# A nanobody against a Brevundimonas DUF6894 protein

The target is a DUF6894 domain-containing protein from Brevundimonas, possibly a single domain of it.

Target sequence: MRYFFDTVDPSGARRDGVGVDCPSDNSARRLARKALGEMFSDSPNEGDETYKISVRDNAGATVFAGTLAYRQDLTSF

Starting nanobody: EVQLVESGGGLVQPGGSLRLSCAASGFTFSDRYMSWVRQAPGKGLEWIGRIGDGGSTDYNPSLKSLVTISRDNSKNTLYLQMNSLRAEDTATYYCARTLPFDPYALSGQAIWGQGTTVTVSS

Modelled complex:
Amino acid sequence: MRYFFDTVDPSGARRDGVGVDCPSDNSARRLARKALGEMFSDSPNEGDETYKISVRDNAGATVFAGTLAYRQDLTSF
Amino acid sequence: EVQLVESGGGLVQPGGSLRLSCAASGFTFSDRYMSWVRQAPGKGLEWIGRIGDGGSTDYNPSLKSLVTISRDNSKNTLYLQMNSLRAEDTATYYCARTLPFDPYALSGQAIWGQGTTVTVSS
């Protein structure tokens, strides 16, 4: 089944018009979780960051929504 | 250092075929989605397609019949095979390391190669 992965990162929100073929809802959720981690590790930004992914199935129903938030400890040096 | 280096561009006649390569270094190539994007002179970016870490591919529907993306993880190399080339396929072709859902490589996280130029002219 084709799933659509809408994202929010510090540069803005993007609606996925292409989608990715995944064999199951569980597979789509795992891909979304993997991608959240990649968004953070690939980020050139410094400071607090928030990344979001919402997964829609082909009928438009949300099957997963997740947030990855990073907060710095400002007293750590 | 993350690097992507495209090669294989050049002059080709209409109706011809060409295979582009993208050599990757500085990251675990086999773990990442990779994309091809092109930019014709005076035009915006056009997504060609992507290939996942498991080898699955997705293509721009307008180009799907003309292109094939593959990867060789043992060589850290991404490929783009193009067939039945037309003058409108004249462009600079870029490979990019992209998020799975960023088909146009528009996020600030995408890493781009320098590009290789393909000219289709009789």
């Amino acid at each position: 089944m084709r799933y659509f992965f809408d994202t929010v990162d510090p540069s803005g929100a993007r609606r996925d018009g292409v989608g990715v073929d995944c064999p199951s809802d569980n597979s789509a959720r795992r891909l979304a979780r993997k991608a959240l981690g990649e968004m953070f590790s690939d980020s050139p930004n410094e400071g607090d960051e928030t990344y979001k992914i919402s997964v829609r199935d082909n009928a438009g129903a949300t099957v997963f929504a997740g947030t990855l938030a990073y907060r710095q400890d400002l007293t750590s040096f | 250092e993350v690097q992507l280096v495209e090669s294989g561009g050049g002059l080709v006649q209409p109706g011809g075929s060409l295979r582009l390569s993208c050599a990757a270094s500085g990251f675990t190539f086999s773990d990442r989605y990779m994309s091809w994007v092109r930019q014709a002179p005076g035009k915006g970016l056009e997504w060609i397609g992507r290939i996942g870490d498991g080898g699955s591919t997705d293509y721009n529907p307008s180009l799907k019949s003309l292109v094939t993306i593959s990867r060789d993880n043992s060589k850290n190399t991404l490929y783009l095979q193009m067939n039945s080339l037309r003058a409108e396929d004249t462009a600079t072709y870029y490979c990019a390391r992209t998020l799975p859902f960023d088909p146009y490589a528009l996020s600030g996280q995408a890493i781009w190669g320098q590009g290789t130029t393909v000219t289709v002219s009789s």

The target site spans a helical face (Leu31, Lys34, Ala35, Glu38, Met39, Asp42), strands (Arg2, Phe5, Thr7, Asp9, Arg14, Val20, Ile53) and loops (Ser11, Val18, Gly19). Numbering runs sequentially along each chain, without an antibody scheme.

All structures and effects on binding here are computed, not measured. Each round tests swaps on the working design, the best so far.

## The CDR3 tip

Q: In round 1, the binder's Phe101 rests against target Phe5, Thr7, Leu31, Ala35 and Ile53, with a backbone hydrogen bond to Arg14. Its Pro103 touches target Val18. Would F101Y with P103K give a stronger or weaker binder?

A: Weaker, by prediction. No reliable pose emerges, so contacts cannot explain the loss.

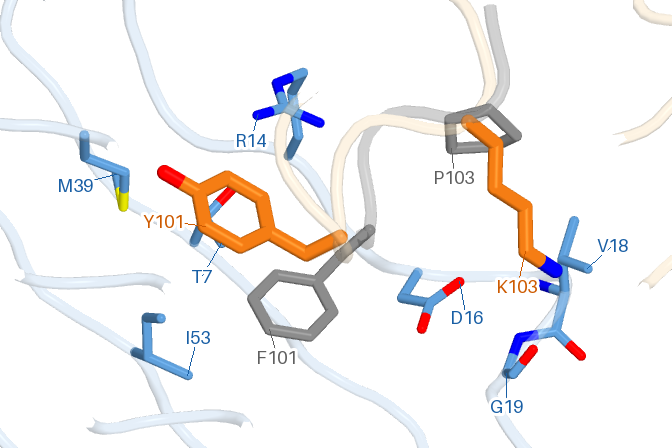
F101Y and P103K laid onto the earlier pose near target Thr7, Arg14 and Val18, with old side chains gray, new ones orange and target residues blue. Each close-up shows one of several predicted models, with close polar atoms joined by dashes; the text follows the consensus of the predictions, so the two can differ.

Q: Binder Pro100 lies against target Leu31 and Ala35. What does P100F do to binding in round 2?

A: Predicted binding is reduced. Phenylalanine keeps both contacts and reaches target Phe5 and Val20, but binder Phe101 loses target Ile53. The added ring may crowd its neighbour.

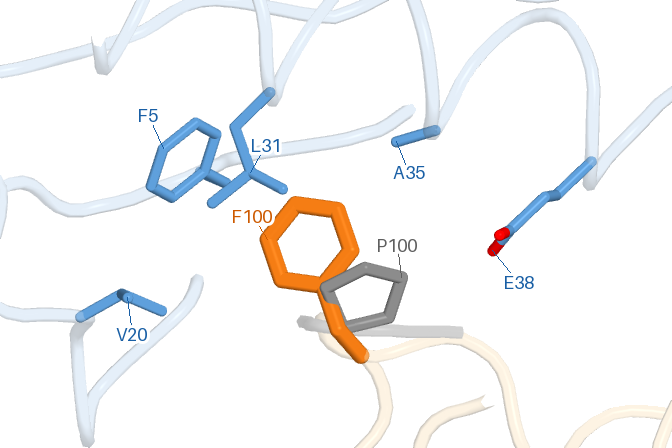
P100F among target Phe5, Val20, Leu31 and Ala35.

Q: Round 3 changes both binder residues that meet target Leu31 and Ala35. Do P100I and F101W compromise binding?

A: Yes, they are expected to, and the pose is uncertain. Extra bulk at either position could be responsible.

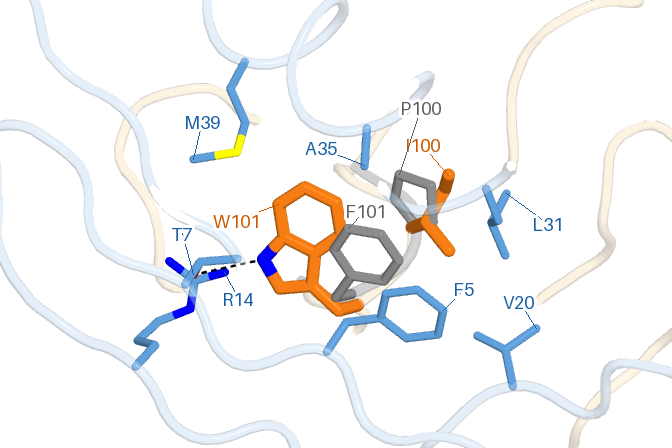
P100I and F101W near target Phe5, Thr7, Leu31 and Ala35.

## Around target Lys34 and Val18

Q: Binder Asp31, in CDR1, makes a backbone hydrogen bond to target Lys34. Is round 4's D31E stronger or weaker?

A: Neither; modelled binding is comparable, and the working design stays. The bond persists, probably because it does not depend on the side chain.

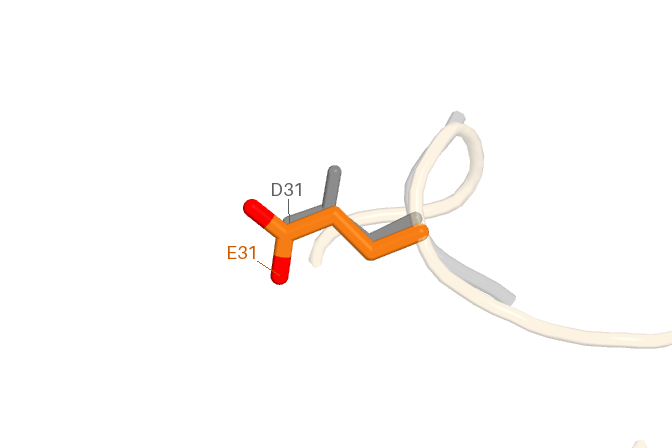
D31E, with no target residue close enough to draw.

Q: Round 5 revisits the binder proline on target Val18. How does P103K alone affect binding?

A: Predicted binding is enhanced, and the swap is kept. Lys103 meets target Val20, despite the nearby positive Arg2. Binder Tyr33 and Pro100 gain target Lys34, and Pro100 also gains Glu38. Binder Trp47 leaves target Val18, while binder Arg50 loses its bond to target Gly19 and moves away from Arg2.

A shift toward the helix may explain the gain. The comparison also implicates F101Y in round 1's loss.

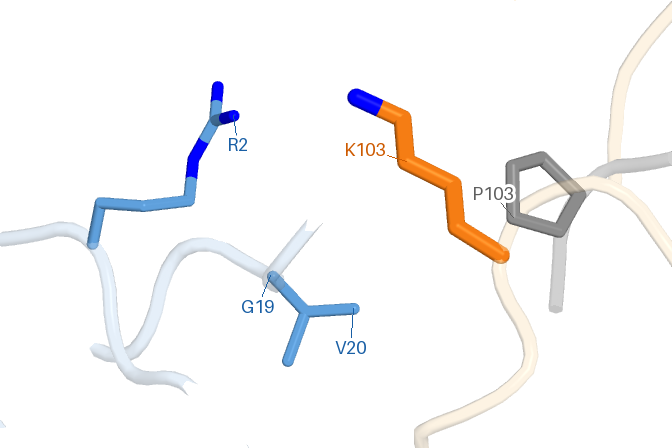
P103K near target Arg2, Gly19 and Val20, with the old binder laid onto the new pose.

## Between helix and strands

Q: Binder Pro100 now touches target Leu31, Lys34, Ala35 and Glu38, and binder Phe101 touches target Phe5, Thr7 and Ala35. Do P100N and F101L compromise binding in round 6?

A: Yes, severely, according to the prediction, and no pose is dependable. Losing proline's rigidity, the aromatic ring or both may spoil the fit.

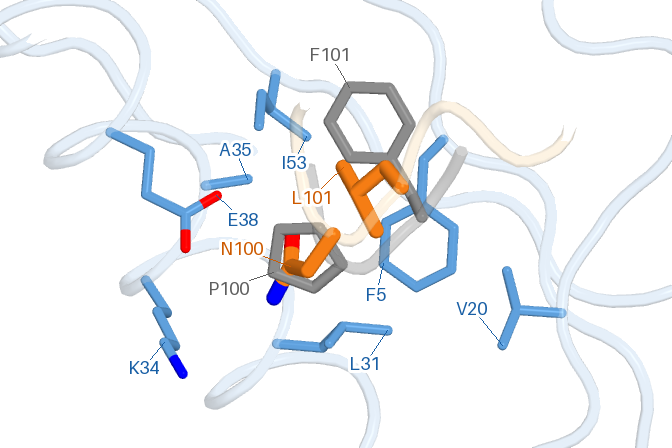
P100N and F101L near target Phe5, Leu31, Lys34 and Ala35.

Q: Round 7 pairs D31P, at the backbone bond to target Lys34, with F101L, facing target Phe5, Thr7 and Ala35. Stronger or weaker?

A: Far weaker, as computed, with no trustworthy pose. Leu101 is a suspect shared with round 6, though proline could also distort CDR1.

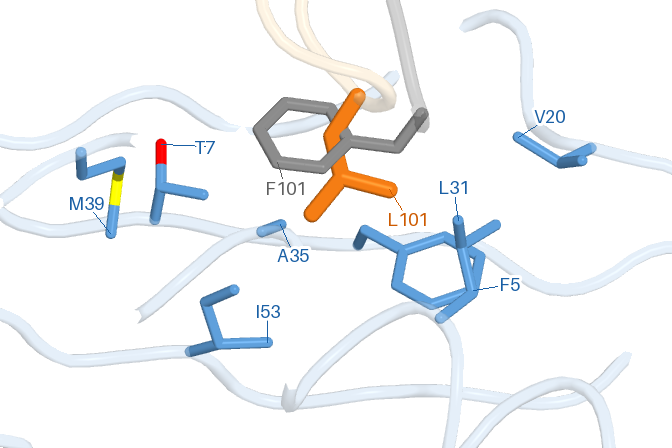
F101L among target Phe5, Thr7, Ala35 and Ile53.

## The flanks of CDR3

Q: Binder Gln109 leans on target Met39. What follows from Q109K in round 8?

A: Predicted binding drops sharply. Lys109 forms a salt bridge with target Asp9 and touches Asp42, but the helix contacts gained in round 5 disappear. In this setting, the bridge may draw the binder into a poorer position.

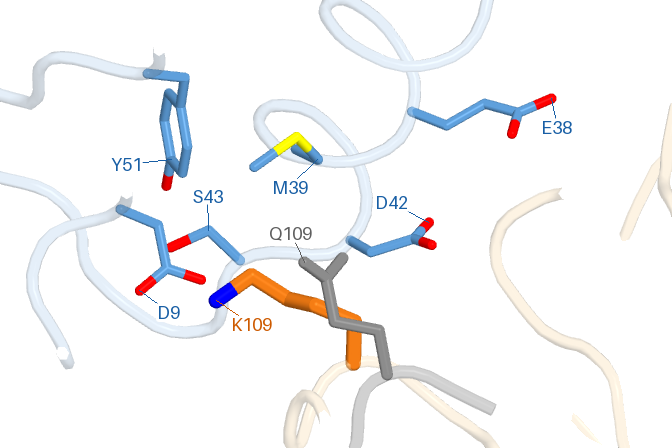
Q109K near target Asp9, Met39 and Asp42.

Q: Binder Tyr104 covers target Val18. Does Y104R compromise binding in round 9?

A: Yes, the predicted loss is large. Arginine still touches Val18, so the contacts offer no explanation. An aromatic ring may simply suit this nonpolar spot better.

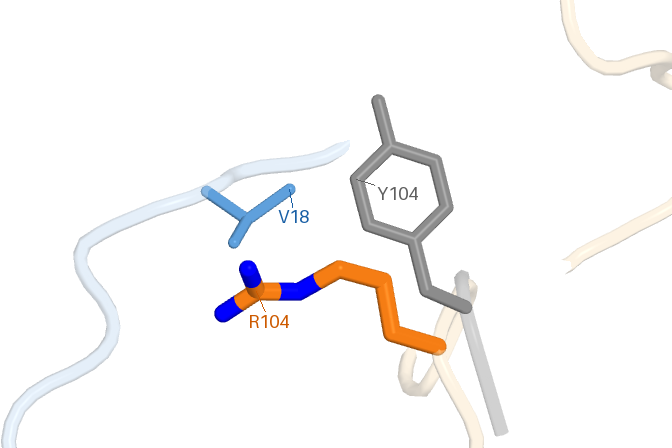
Y104R beside target Val18.

Q: Binder Arg97 forms a salt bridge with target Asp42, and binder Leu99 sits against target Glu38 and Met39. Is round 10, R97D with L99I, stronger or weaker?

A: Much weaker, by prediction, and the pose is unresolved. Asp97 would plausibly repel target Asp42, although isoleucine's different branching could contribute.

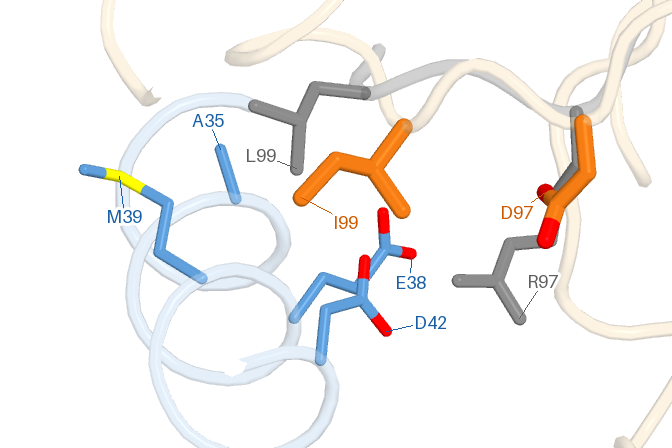
R97D and L99I laid onto the earlier pose near target Glu38, Met39 and Asp42.

## The helix edge and the Val18 loop

Q: Binder Asp31 bonds to target Lys34, while binder Lys103 touches target Val20 near Arg2. What do D31S and K103I do in round 11?

A: They reduce modelled binding. Ser31 keeps the backbone bond and Ile103 settles on target Val18. Binder Tyr33 and Pro100 lose target Lys34, and Pro100 also loses Ala35, which may outweigh packing gained elsewhere.

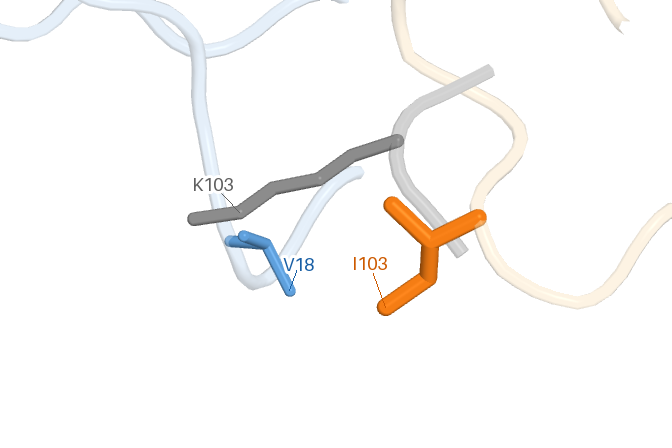
K103I beside target Val18, with the old binder laid onto the new pose.

Q: Binder Asp53, in CDR2, forms a salt bridge with target Lys34, and binder Pro100 nestles against the helix. Do D53W and P100Y compromise binding in round 12?

A: Yes, heavily, in a prediction that yields no convincing pose. Removing the charge pair and adding bulk are both plausible causes.

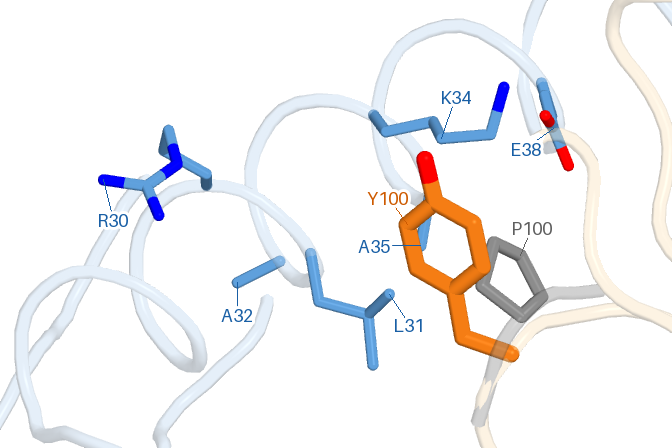
P100Y laid onto the earlier pose near target Leu31, Lys34, Ala35 and Glu38.

Q: Round 13 replaces only the binder lysine by target Val20 and Arg2. Is K103Y stronger or weaker?

A: Weaker, as modelled. Tyr103 moves to target Val18. Some polar contacts return, but binder Tyr33 and Pro100 lose target Lys34, and Pro100 also loses Leu31. Lysine seems to support better seating on the helix.

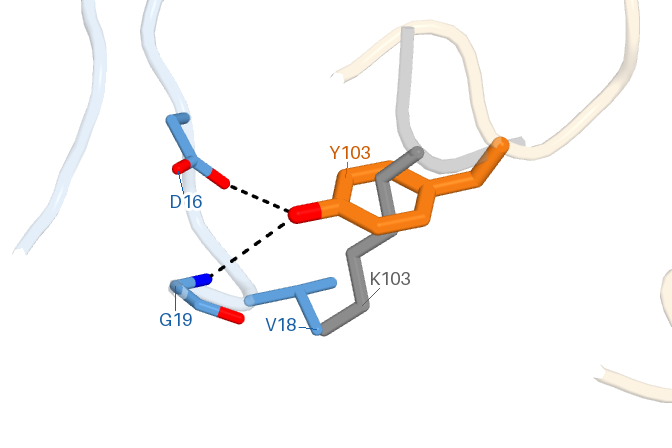
K103Y near target Asp16, Val18 and Gly19, with the old binder laid onto the new pose.

Q: Binder Tyr33 rests on target Lys34, and binder Lys103 on target Val20. What is the consequence of Y33K with K103V in round 14?

A: Greatly reduced predicted binding. Val103 retains target Val20, but Lys33 finds no lasting partner and binder Asp31 loses its backbone bond. Repulsion between binder Lys33 and target Lys34 may contribute.

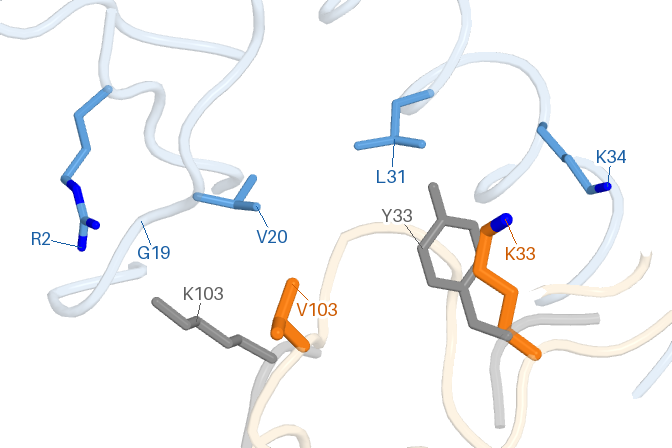
Y33K and K103V near target Arg2, Val20, Leu31 and Lys34.

Q: Binder Asp31 bonds to target Lys34, and binder Thr98 only grazes target Glu38. Do D31T and T98I compromise binding in round 15?

A: No, they strengthen it in the prediction, and both join the working design. Their own contacts are unchanged, while binder Lys103 adds target Val18. A subtle change in loop shape is possible, but neither swap can be credited alone.

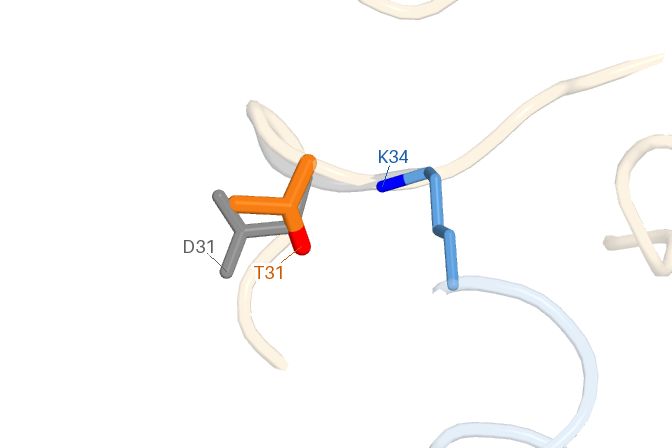
D31T beside target Lys34.

## CDR3 across the site

Q: Binder Ile98 skims target Glu38, and binder Phe101 now meets target Phe5, Thr7, Ala35, Met39 and Ile53. Is round 16, I98R with F101D, stronger or weaker?

A: Far weaker, by computation, with no settled pose. Burying aspartate among mostly nonpolar residues is probably costly, though Arg98 may share the blame.

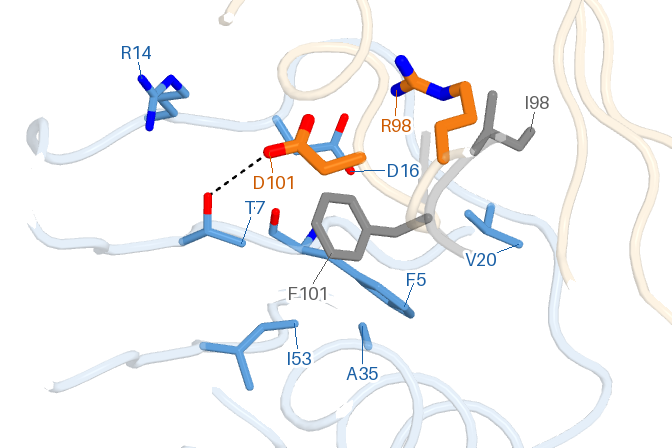
I98R and F101D with target Phe5, Thr7, Ala35 and Ile53.

Q: Binder Phe101 occupies that same patch, while binder Gln109 touches target Met39 and hydrogen-bonds to its backbone. What do F101Y and Q109K do in round 17?

A: They enhance predicted binding, and both are kept. Tyr101 contacts target Phe5, Thr7 and Ala35, and Lys109 forms a salt bridge with target Asp9. Binder Leu106 and Ser107 gain backbone hydrogen bonds to target Arg14.

Both swaps were unfavorable earlier, but here the helix contacts from round 5 survive. The difference may lie in their pairing, or in the presence of binder Thr31 and Ile98.

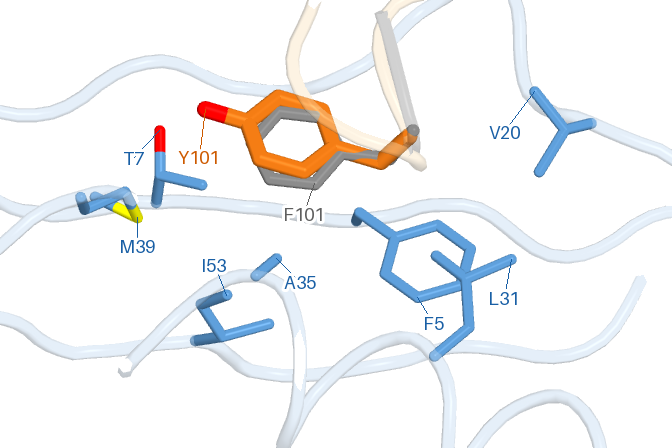
F101Y among target Phe5, Thr7, Ala35 and Met39.

## The whole interface

Round 17 gives the best design, predicted to bind far better than the start. It carries D31T, T98I, F101Y, P103K and Q109K.

Final sequence: EVQLVESGGGLVQPGGSLRLSCAASGFTFSTRYMSWVRQAPGKGLEWIGRIGDGGSTDYNPSLKSLVTISRDNSKNTLYLQMNSLRAEDTATYYCARILPYDKYALSGKAIWGQGTTVTVSS

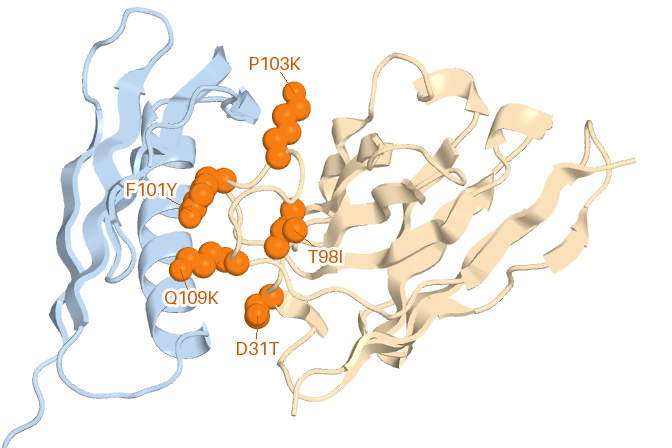
The final complex, with the target pale blue, the binder pale orange and side chains that differ from the start as orange spheres.

Along the target helix, the predictions favor a binder with compact Pro100, Leu99 and Tyr33 for packing. Complementary charges surround them: binder Arg32 and Arg97 face the acidic patch of target Glu38 and Asp42, and binder Asp53 faces target Lys34. Of these binder positions, only 100 is tested alone.

Toward the strands and loop, they favor aromatic rings at binder positions 101 and 104, and lysine at 103. Tyr101 and Lys109 are favored only together, in the design carrying Thr31 and Ile98. Position 31 bonds through its backbone and accepts several polar side chains.

The predictions argue against large rings at 100 and arginine at 104. Paired swaps also caution against leucine or aspartate at 101, and against like charges facing the helix. A new contact tends not to pay when packing on target Lys34 is lost with it.